Designing a minibinder against a thioesterase domain-containing protein

The target is a thioesterase domain-containing protein from Actinomycetota.

Target sequence: MMTDQVSAEAINAMLRHEFPEISYRCAEIGDRRAIAAYEIAPIDLRPGGYVSGPTQFALADAALWFATFAALGRIEPMALTSDLSIRFLRPATGHDLRCSATIDILTHRRALGTCTVWSSEQPDMITAIAHGSYALPGDVR

Starting binder sequence: VSEEERREAYRKFREFADEEMFSNASEMSASELAEAVAKYLGLSERQYRLFDRRLTRRVKRPPSFAVLYAIMKRVLTEVLES

In silico complex, binder last:
């Protein structure tokens, strides 16, 4: 076995198969890191074209989930959000929302990480930050 | 439903999500969530039954917030279009 690397393609295949209602996708996988992407739909927008808070929160949760897979070295759909906290910094606008998540601490039971959210149309303007953790299922060797 | 009705339903759903789902969704069954959404939005009996049926079919166990929120948005949109 050369490697069991998690890839964006593998995550997206899992999403299409297990969660066909989801329109989030994994755009990038790195070392304990992932970028999630989401195409904004009308239900996500407040008056004035501003992206709602729950939409940004859901994207941060997805990014942290994908980053957890990267940190584990496997896709683990049974990993579940333990906690997530978000702080909104600027109004979010545009058509394509991104979130980068990094796993800072990985233990047998939890993956703890941080997230930043932006619109790909204004990539230098962070709209939200988040931090939280994923609970991992029991050890399997 | 009309475009105006759709916009109002979406507005109420975003409010519901902001008020209730951040704190309570992990503790609620799909059917409990469907009832809460229907009450908050003022859905008709037909819309409530359809929302409940479609949500409970798709949500078999407590999912992550990202999964749950995506499913609820999809189901609400389907209900409003039927």
């Amino acid at each position: 076995m050369m490697t069991d690397q998690v890839s964006a393609e593998a995550i997206n295949a899992m999403l299409r198969h297990e969660f066909p209602e989801i329109s989030y996708r994994c755009a990038e996988i790195g070392d304990r890191r992932a970028i999630a992407a989401y195409e904004i739909a009308p239900i996500d927008l407040r008056p004035g074209g501003y992206v709602s808070g729950p939409t940004q929160f859901a994207l941060a949760d997805a990014a942290l989930w994908f980053a957890t897979f990267a940190a584990l070295g496997r896709i683990e759909p049974m990993a579940l959000t333990s906690d997530l906290s978000i702080r909104f910094l600027r109004p979010a606008t545009g058509h394509d929302l991104r979130c980068s998540a990094t796993i800072d601490i990985l233990t047998h039971r939890r993956a703890l990480g941080t997230c930043t959210v932006w619109s790909s149309e204004q990539p230098d303007m962070i709209t939200a930050i988040a931090h939280g953790s994923y609970a991992l299922p029991g050890d399997v060797r | 439903v009309s475009e105006e009705e759709r916009r109002e339903a979406y507005r109420k759903f975003r409010e519901f999500a902001d008020e209730e789902m951040f704190s309570n969704a992990s503790e609620m069954s799909a059917s409990e969530l469907a009832e809460a959404v229907a009450k908050y939005l003022g859905l008709s009996e037909r819309q409530y039954r359809l929302f409940d049926r479609r949500l409970t079919r798709r949500v078999k166990r407590p999912p992550s917030f990202a999964v749950l929120y995506a499913i609820m948005k999809r189901v609400l949109t389907e209900v409003l279009e039927s």

All the structures and binding effects described here are predicted by computer, and none is a laboratory measurement.

Round 1 makes two replacements in the binder's first helix: Y to R at position 10 and R to E at position 14. Y10 rests against target P42 and I43, while R14 hydrogen bonds to the backbone of target I43 and L45. Predicted affinity falls sharply, and the starting design remains the baseline. The variant cannot be placed reliably on the target, and neither replacement can be blamed alone.

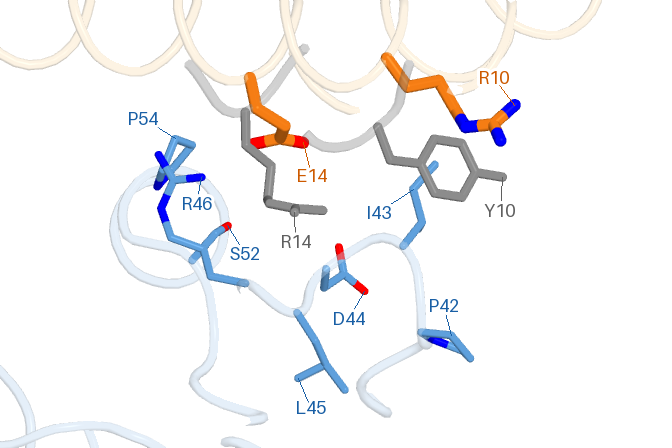
Y to R at position 10 and R to E at position 14, with old side chains gray, new ones orange, and target residues including P42, I43 and L45 blue. Each close-up shows one of several predicted models, with close polar atoms joined by dashes; the text counts only contacts that most of the models share.

Round 2 tries P to L at position 63, a binder loop residue that only grazes target L80. The design ranks far better and becomes the baseline. L63 reaches target F19, while binder P62 settles against target L80 and binder F65 gains a backbone hydrogen bond to target T81. Leucine may help both by covering an aromatic surface and by freeing the loop from proline's constraints.

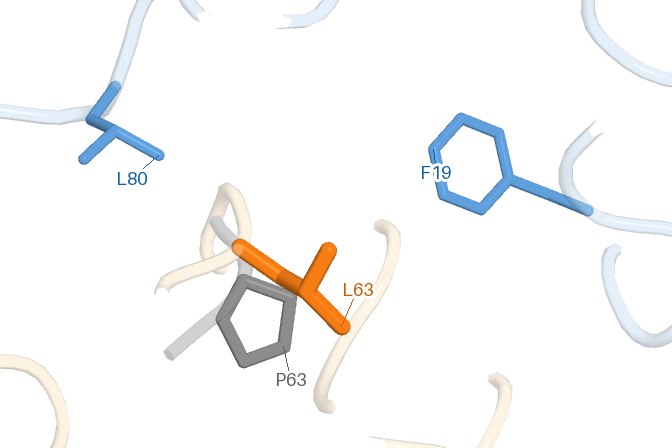
P to L at position 63, with target F19 and L80.

Round 3 combines R to K at position 14 with F to V at position 22, both in the first helix. R14 bonds to the target backbone at I43 and L45, and F22 lies against target P54 and F57. The pair is predicted to destabilize the complex greatly. K14 keeps arginine's contacts, whereas V22 retains only F57. A short valine may underfill this hydrophobic patch, though the two effects cannot be separated.

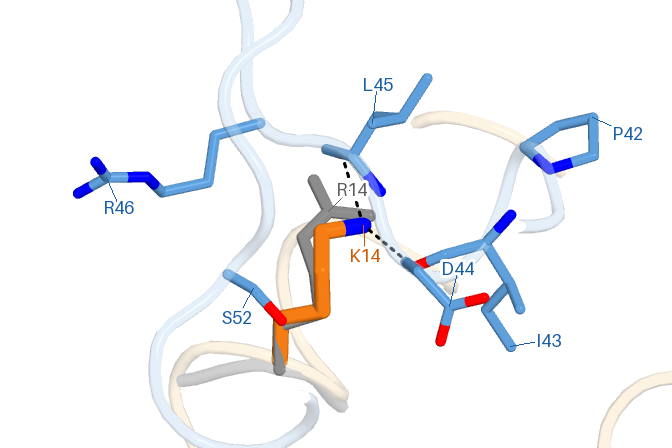
R to K at position 14, with target I43, L45 and S52.

Round 4 moves to the fourth helix with K to H at position 73. The lysine forms a salt bridge with target D44, hydrogen bonds to Y38 and leans on I43. The variant is expected to be a much weaker binder. Only the I43 contact survives, probably because histidine is shorter and mostly uncharged.

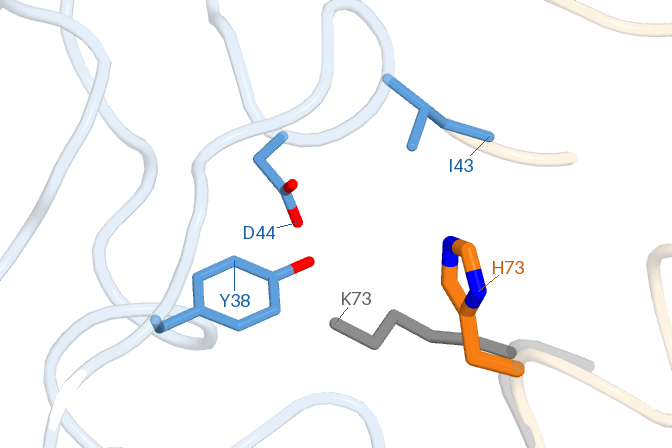
K to H at position 73, with target Y38, I43 and D44.

Round 5 tests K to I at position 73, again replacing the partner of target Y38, I43 and D44. Predicted affinity decreases. Isoleucine still touches I43, but the polar bonds disappear, and binder D18 loses touch with target P54. Hydrophobic contact alone appears to be a poor substitute for lysine's charged tip.

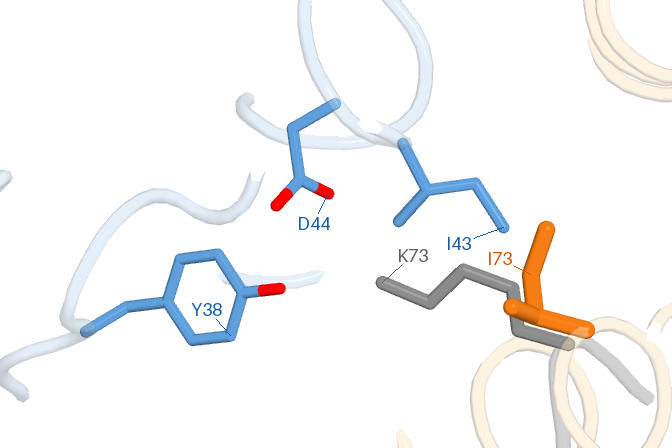
K to I at position 73, beside target Y38, I43 and D44.

In round 6 the replacement is Y to I at position 10, where tyrosine sits against target I43. The design ranks worse. I10 also touches I43, but binder R14 loses its hydrogen bond to that residue's backbone. The larger ring may help hold the first helix in position.

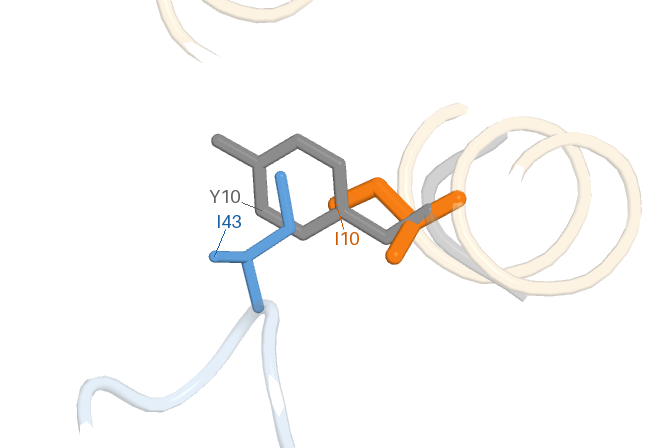
Y to I at position 10, with target I43.

Round 7 makes R to Q at position 14, whose arginine bonds to the backbone of target I43 and L45 and touches S52. Predicted affinity rises, and Q14 joins L63 in the baseline. Glutamine keeps the I43 bond and trades the L45 bond for one to S52. Binder Y69 gains a hydrogen bond to target T55, although binder F65 loses its bond to target T81. A compact amide that both donates and accepts hydrogen bonds may fit this site more comfortably.

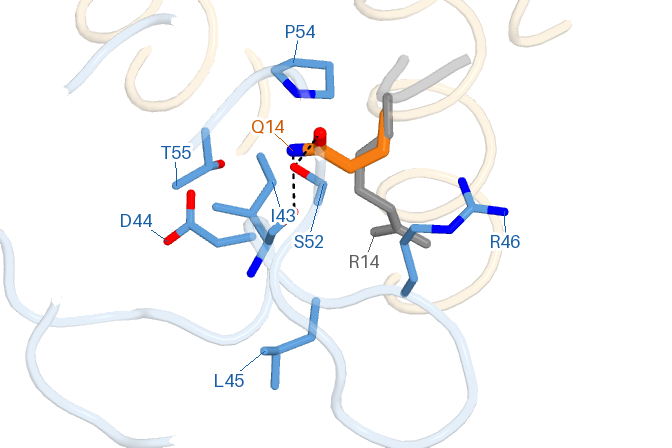
R to Q at position 14, with target I43, L45, S52 and T55.

Round 8 tries F to M at position 13, a first-helix residue resting on target I43. Predicted affinity is essentially unchanged, so F13 stays. Methionine hardly reaches I43, and nearby hydrogen bonds rearrange, which suggests that the ring's contact contributes little.

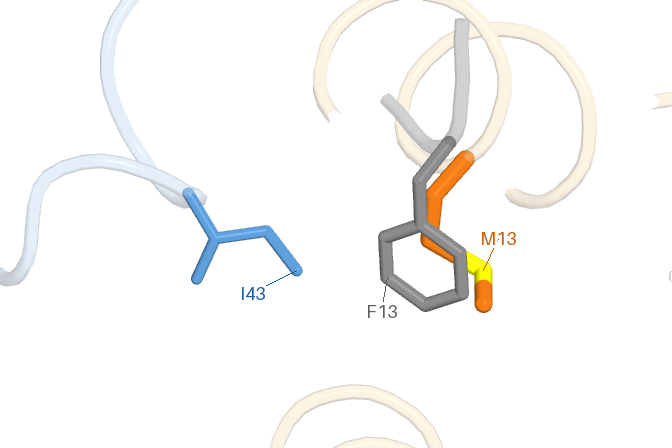
F to M at position 13, with target I43.

Round 9 brings R to Y at position 74, where the fourth helix meets target E21. The design ranks about the same, and the baseline stands. Tyrosine touches E21 too. Arginine makes no salt bridge here, which may be why its charge is dispensable.

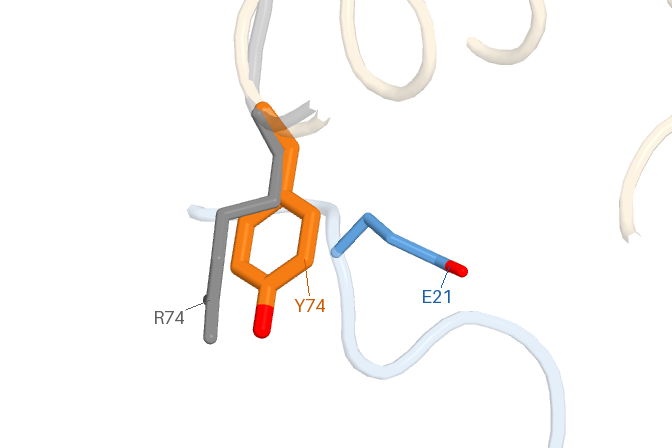
R to Y at position 74, with target E21.

Round 10 pairs F to L at position 65 with A to H at position 70 in the fourth helix. F65 covers target F57 and A58, and A70 sits against target I22 and Y24. Predicted affinity holds steady, and neither replacement is kept. L65 touches target F57 and T81, and H70 touches target Y24 and Y38, so gains and losses may roughly cancel.

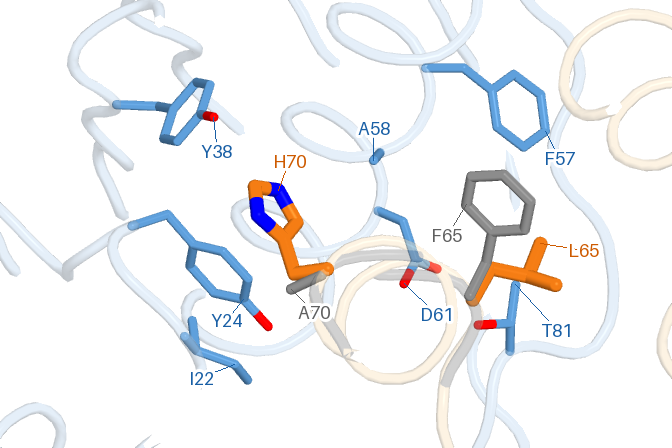
F to L at position 65 and A to H at position 70, with target Y24, Y38, F57 and T81.

Round 11 tests K to Y at position 73, where lysine engages target Y38, I43 and D44. Predicted affinity falls steeply. Tyrosine keeps only the I43 contact, and binder Y10, F13 and Q14 all lose interactions. Besides removing the charge, the bulky ring may displace the first helix.

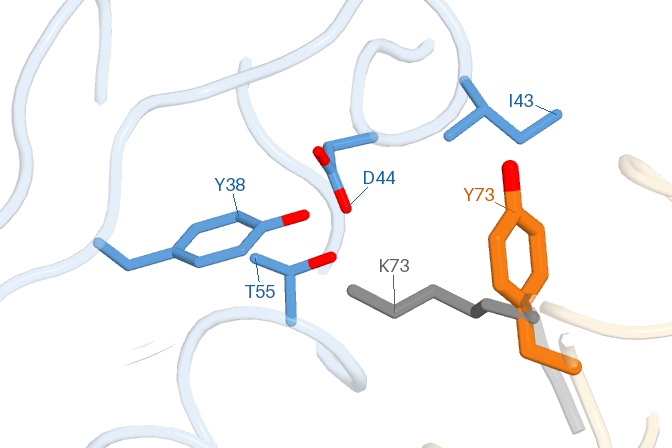
K to Y at position 73, with target Y38, I43 and D44.

Round 12 combines F to I at position 22 with F to Q at position 65. In the baseline both rings touch target F57, with F22 also reaching I86 and F65 reaching A58. The result ranks far worse. I22 now meets target P54 and F57, and Q65 meets F57, D61 and T81. Losing both rings, one to a polar amide, plausibly leaves F57 poorly covered, but the share of each replacement is unknown.

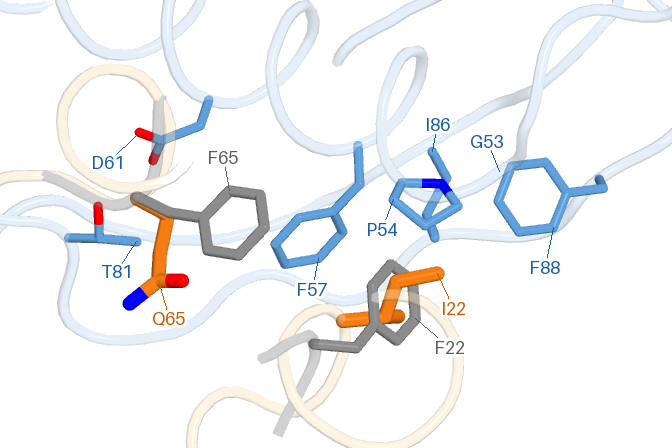
F to I at position 22 and F to Q at position 65, with target P54, F57, D61, T81 and I86.

Round 13 makes S to G at position 64 in the loop and L to F at position 76 in the fourth helix. S64 touches target Y134, while L76 only brushes target I43. The predicted stability of the complex hardly moves, and the baseline is retained. Neither new residue makes much contact, suggesting that these side chains matter little in this baseline.

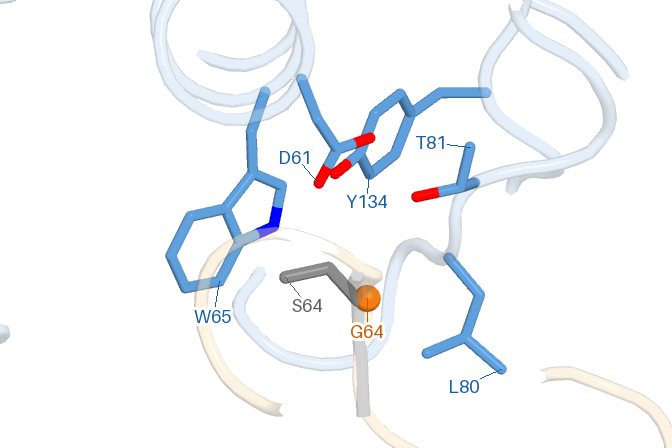
S to G at position 64, with target D61, L80, T81 and Y134.

Round 14 pairs F to M at position 22 with V to Q at position 67. F22 contacts target F57 and I86, and V67, in the fourth helix, contacts target F19, I22 and W65. Predicted affinity increases, and both replacements enter the baseline. M22 lies on target P54 and F57, Q67 keeps F19 and W65, and binder S64 gains a hydrogen bond to target D61. These flexible side chains may let the interface settle more closely, though neither can claim the gain alone.

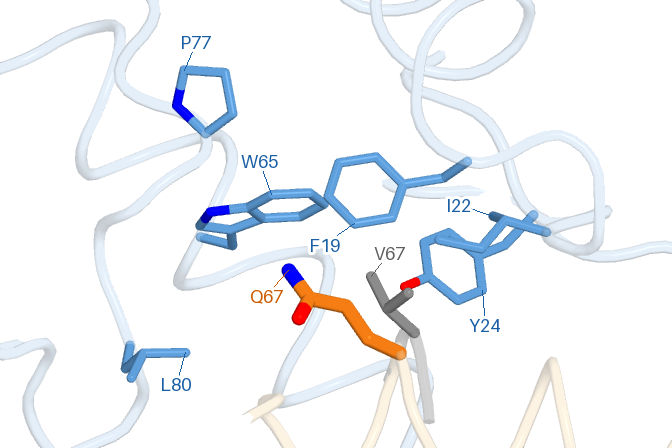
V to Q at position 67, with target F19, I22 and W65.

Round 15 applies K to Y at position 73 to this new baseline, in which lysine still contacts target Y38, I43 and D44. The replacement is predicted to destabilize the complex. Tyrosine retains only I43, and the first helix again sheds contacts. Binder S64 gains hydrogen bonds to target T81 and Y134, apparently too little to compensate.

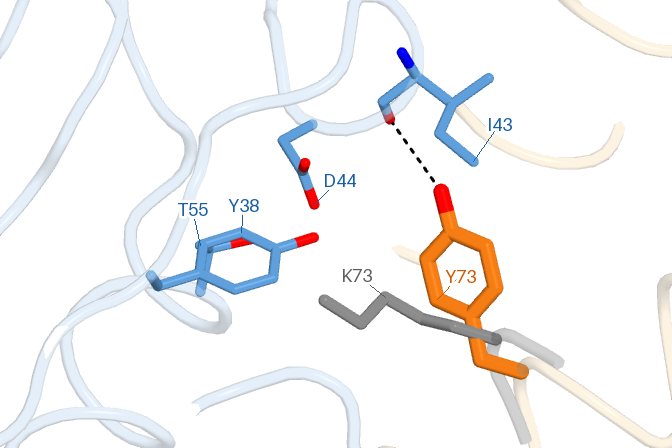
K to Y at position 73, among target Y38, I43, D44 and T55.

Round 16 tries L to F at position 63, where the loop leucine now only skims target L80. The ranking is about level, so L63 stays. Phenylalanine reaches target F19 without a clear benefit, hinting that the gain in round 2 owes more to removing proline than to touching F19.

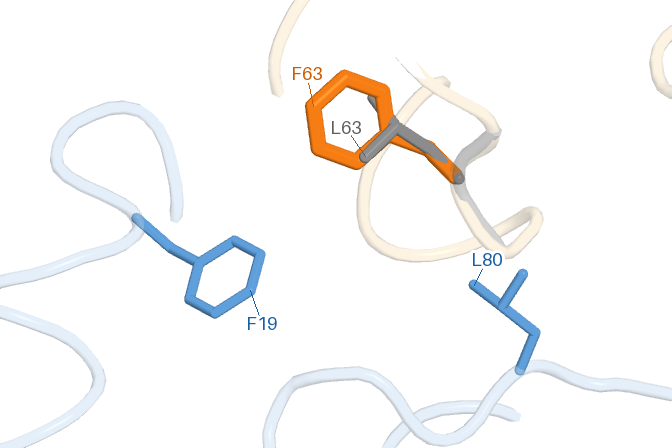
L to F at position 63, with target F19 and L80.

Round 17 combines R to A at position 58 in the third helix with A to S at position 66 in the fourth. R58 forms a salt bridge with target E21, and A66 nestles among target Y24, A58, D61 and A62. Predicted affinity stays much the same, and neither replacement is kept. The salt bridge disappears, while S66 adds hydrogen bonds to target Y24 and D61. These effects may offset each other, or both may be small.

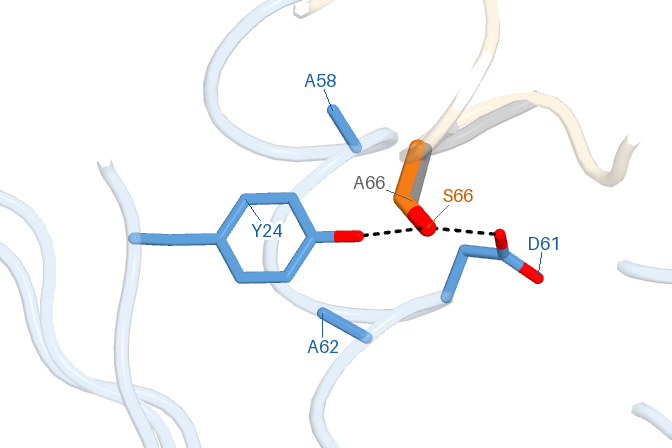
A to S at position 66, with target Y24, A58, D61 and A62.

The best design overall comes from round 14 and is expected to be a much stronger binder than the start, with a confidently predicted interface. It carries R to Q at position 14, F to M at position 22, P to L at position 63 and V to Q at position 67.

Final binder sequence: VSEEERREAYRKFQEFADEEMMSNASEMSASELAEAVAKYLGLSERQYRLFDRRLTRRVKRPLSFAQLYAIMKRVLTEVLES

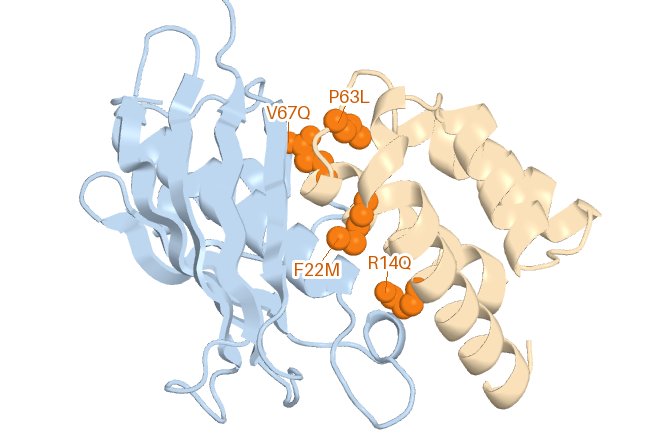
The final complex, with the target pale blue, the binder pale orange and the side chains that differ from the start as orange spheres.

The predictions favor a binder that holds this target mainly through its first and fourth helices. The clearest preference is for lysine at binder position 73, whose length and charge suit target D44 and Y38. Histidine, isoleucine and tyrosine all lower predicted affinity there. In the first helix, the predictions favor tyrosine at position 10 against target P42 and I43, and glutamine at position 14 to hydrogen bond with target S52 and the I43 backbone.

Around target P54 and F57, sizeable hydrophobic side chains are favored at binder positions 22 and 65. The best design uses methionine and phenylalanine, together with glutamine at position 67 against target F19 and W65. Valine or isoleucine at 22 and glutamine at 65 look worth avoiding, although each appears only in a paired replacement. In the binder loop, position 63 does better with leucine than with proline, and phenylalanine serves about as well as leucine.

The modelled interface also includes a small residue at binder position 66 beside target D61, and a tyrosine at 69, never varied, that bonds to target T55. Binder positions 13 and 74 tolerate the alternatives tried, as do 58, 64, 70 and 76 within pairs, so the predictions leave more room for variation there.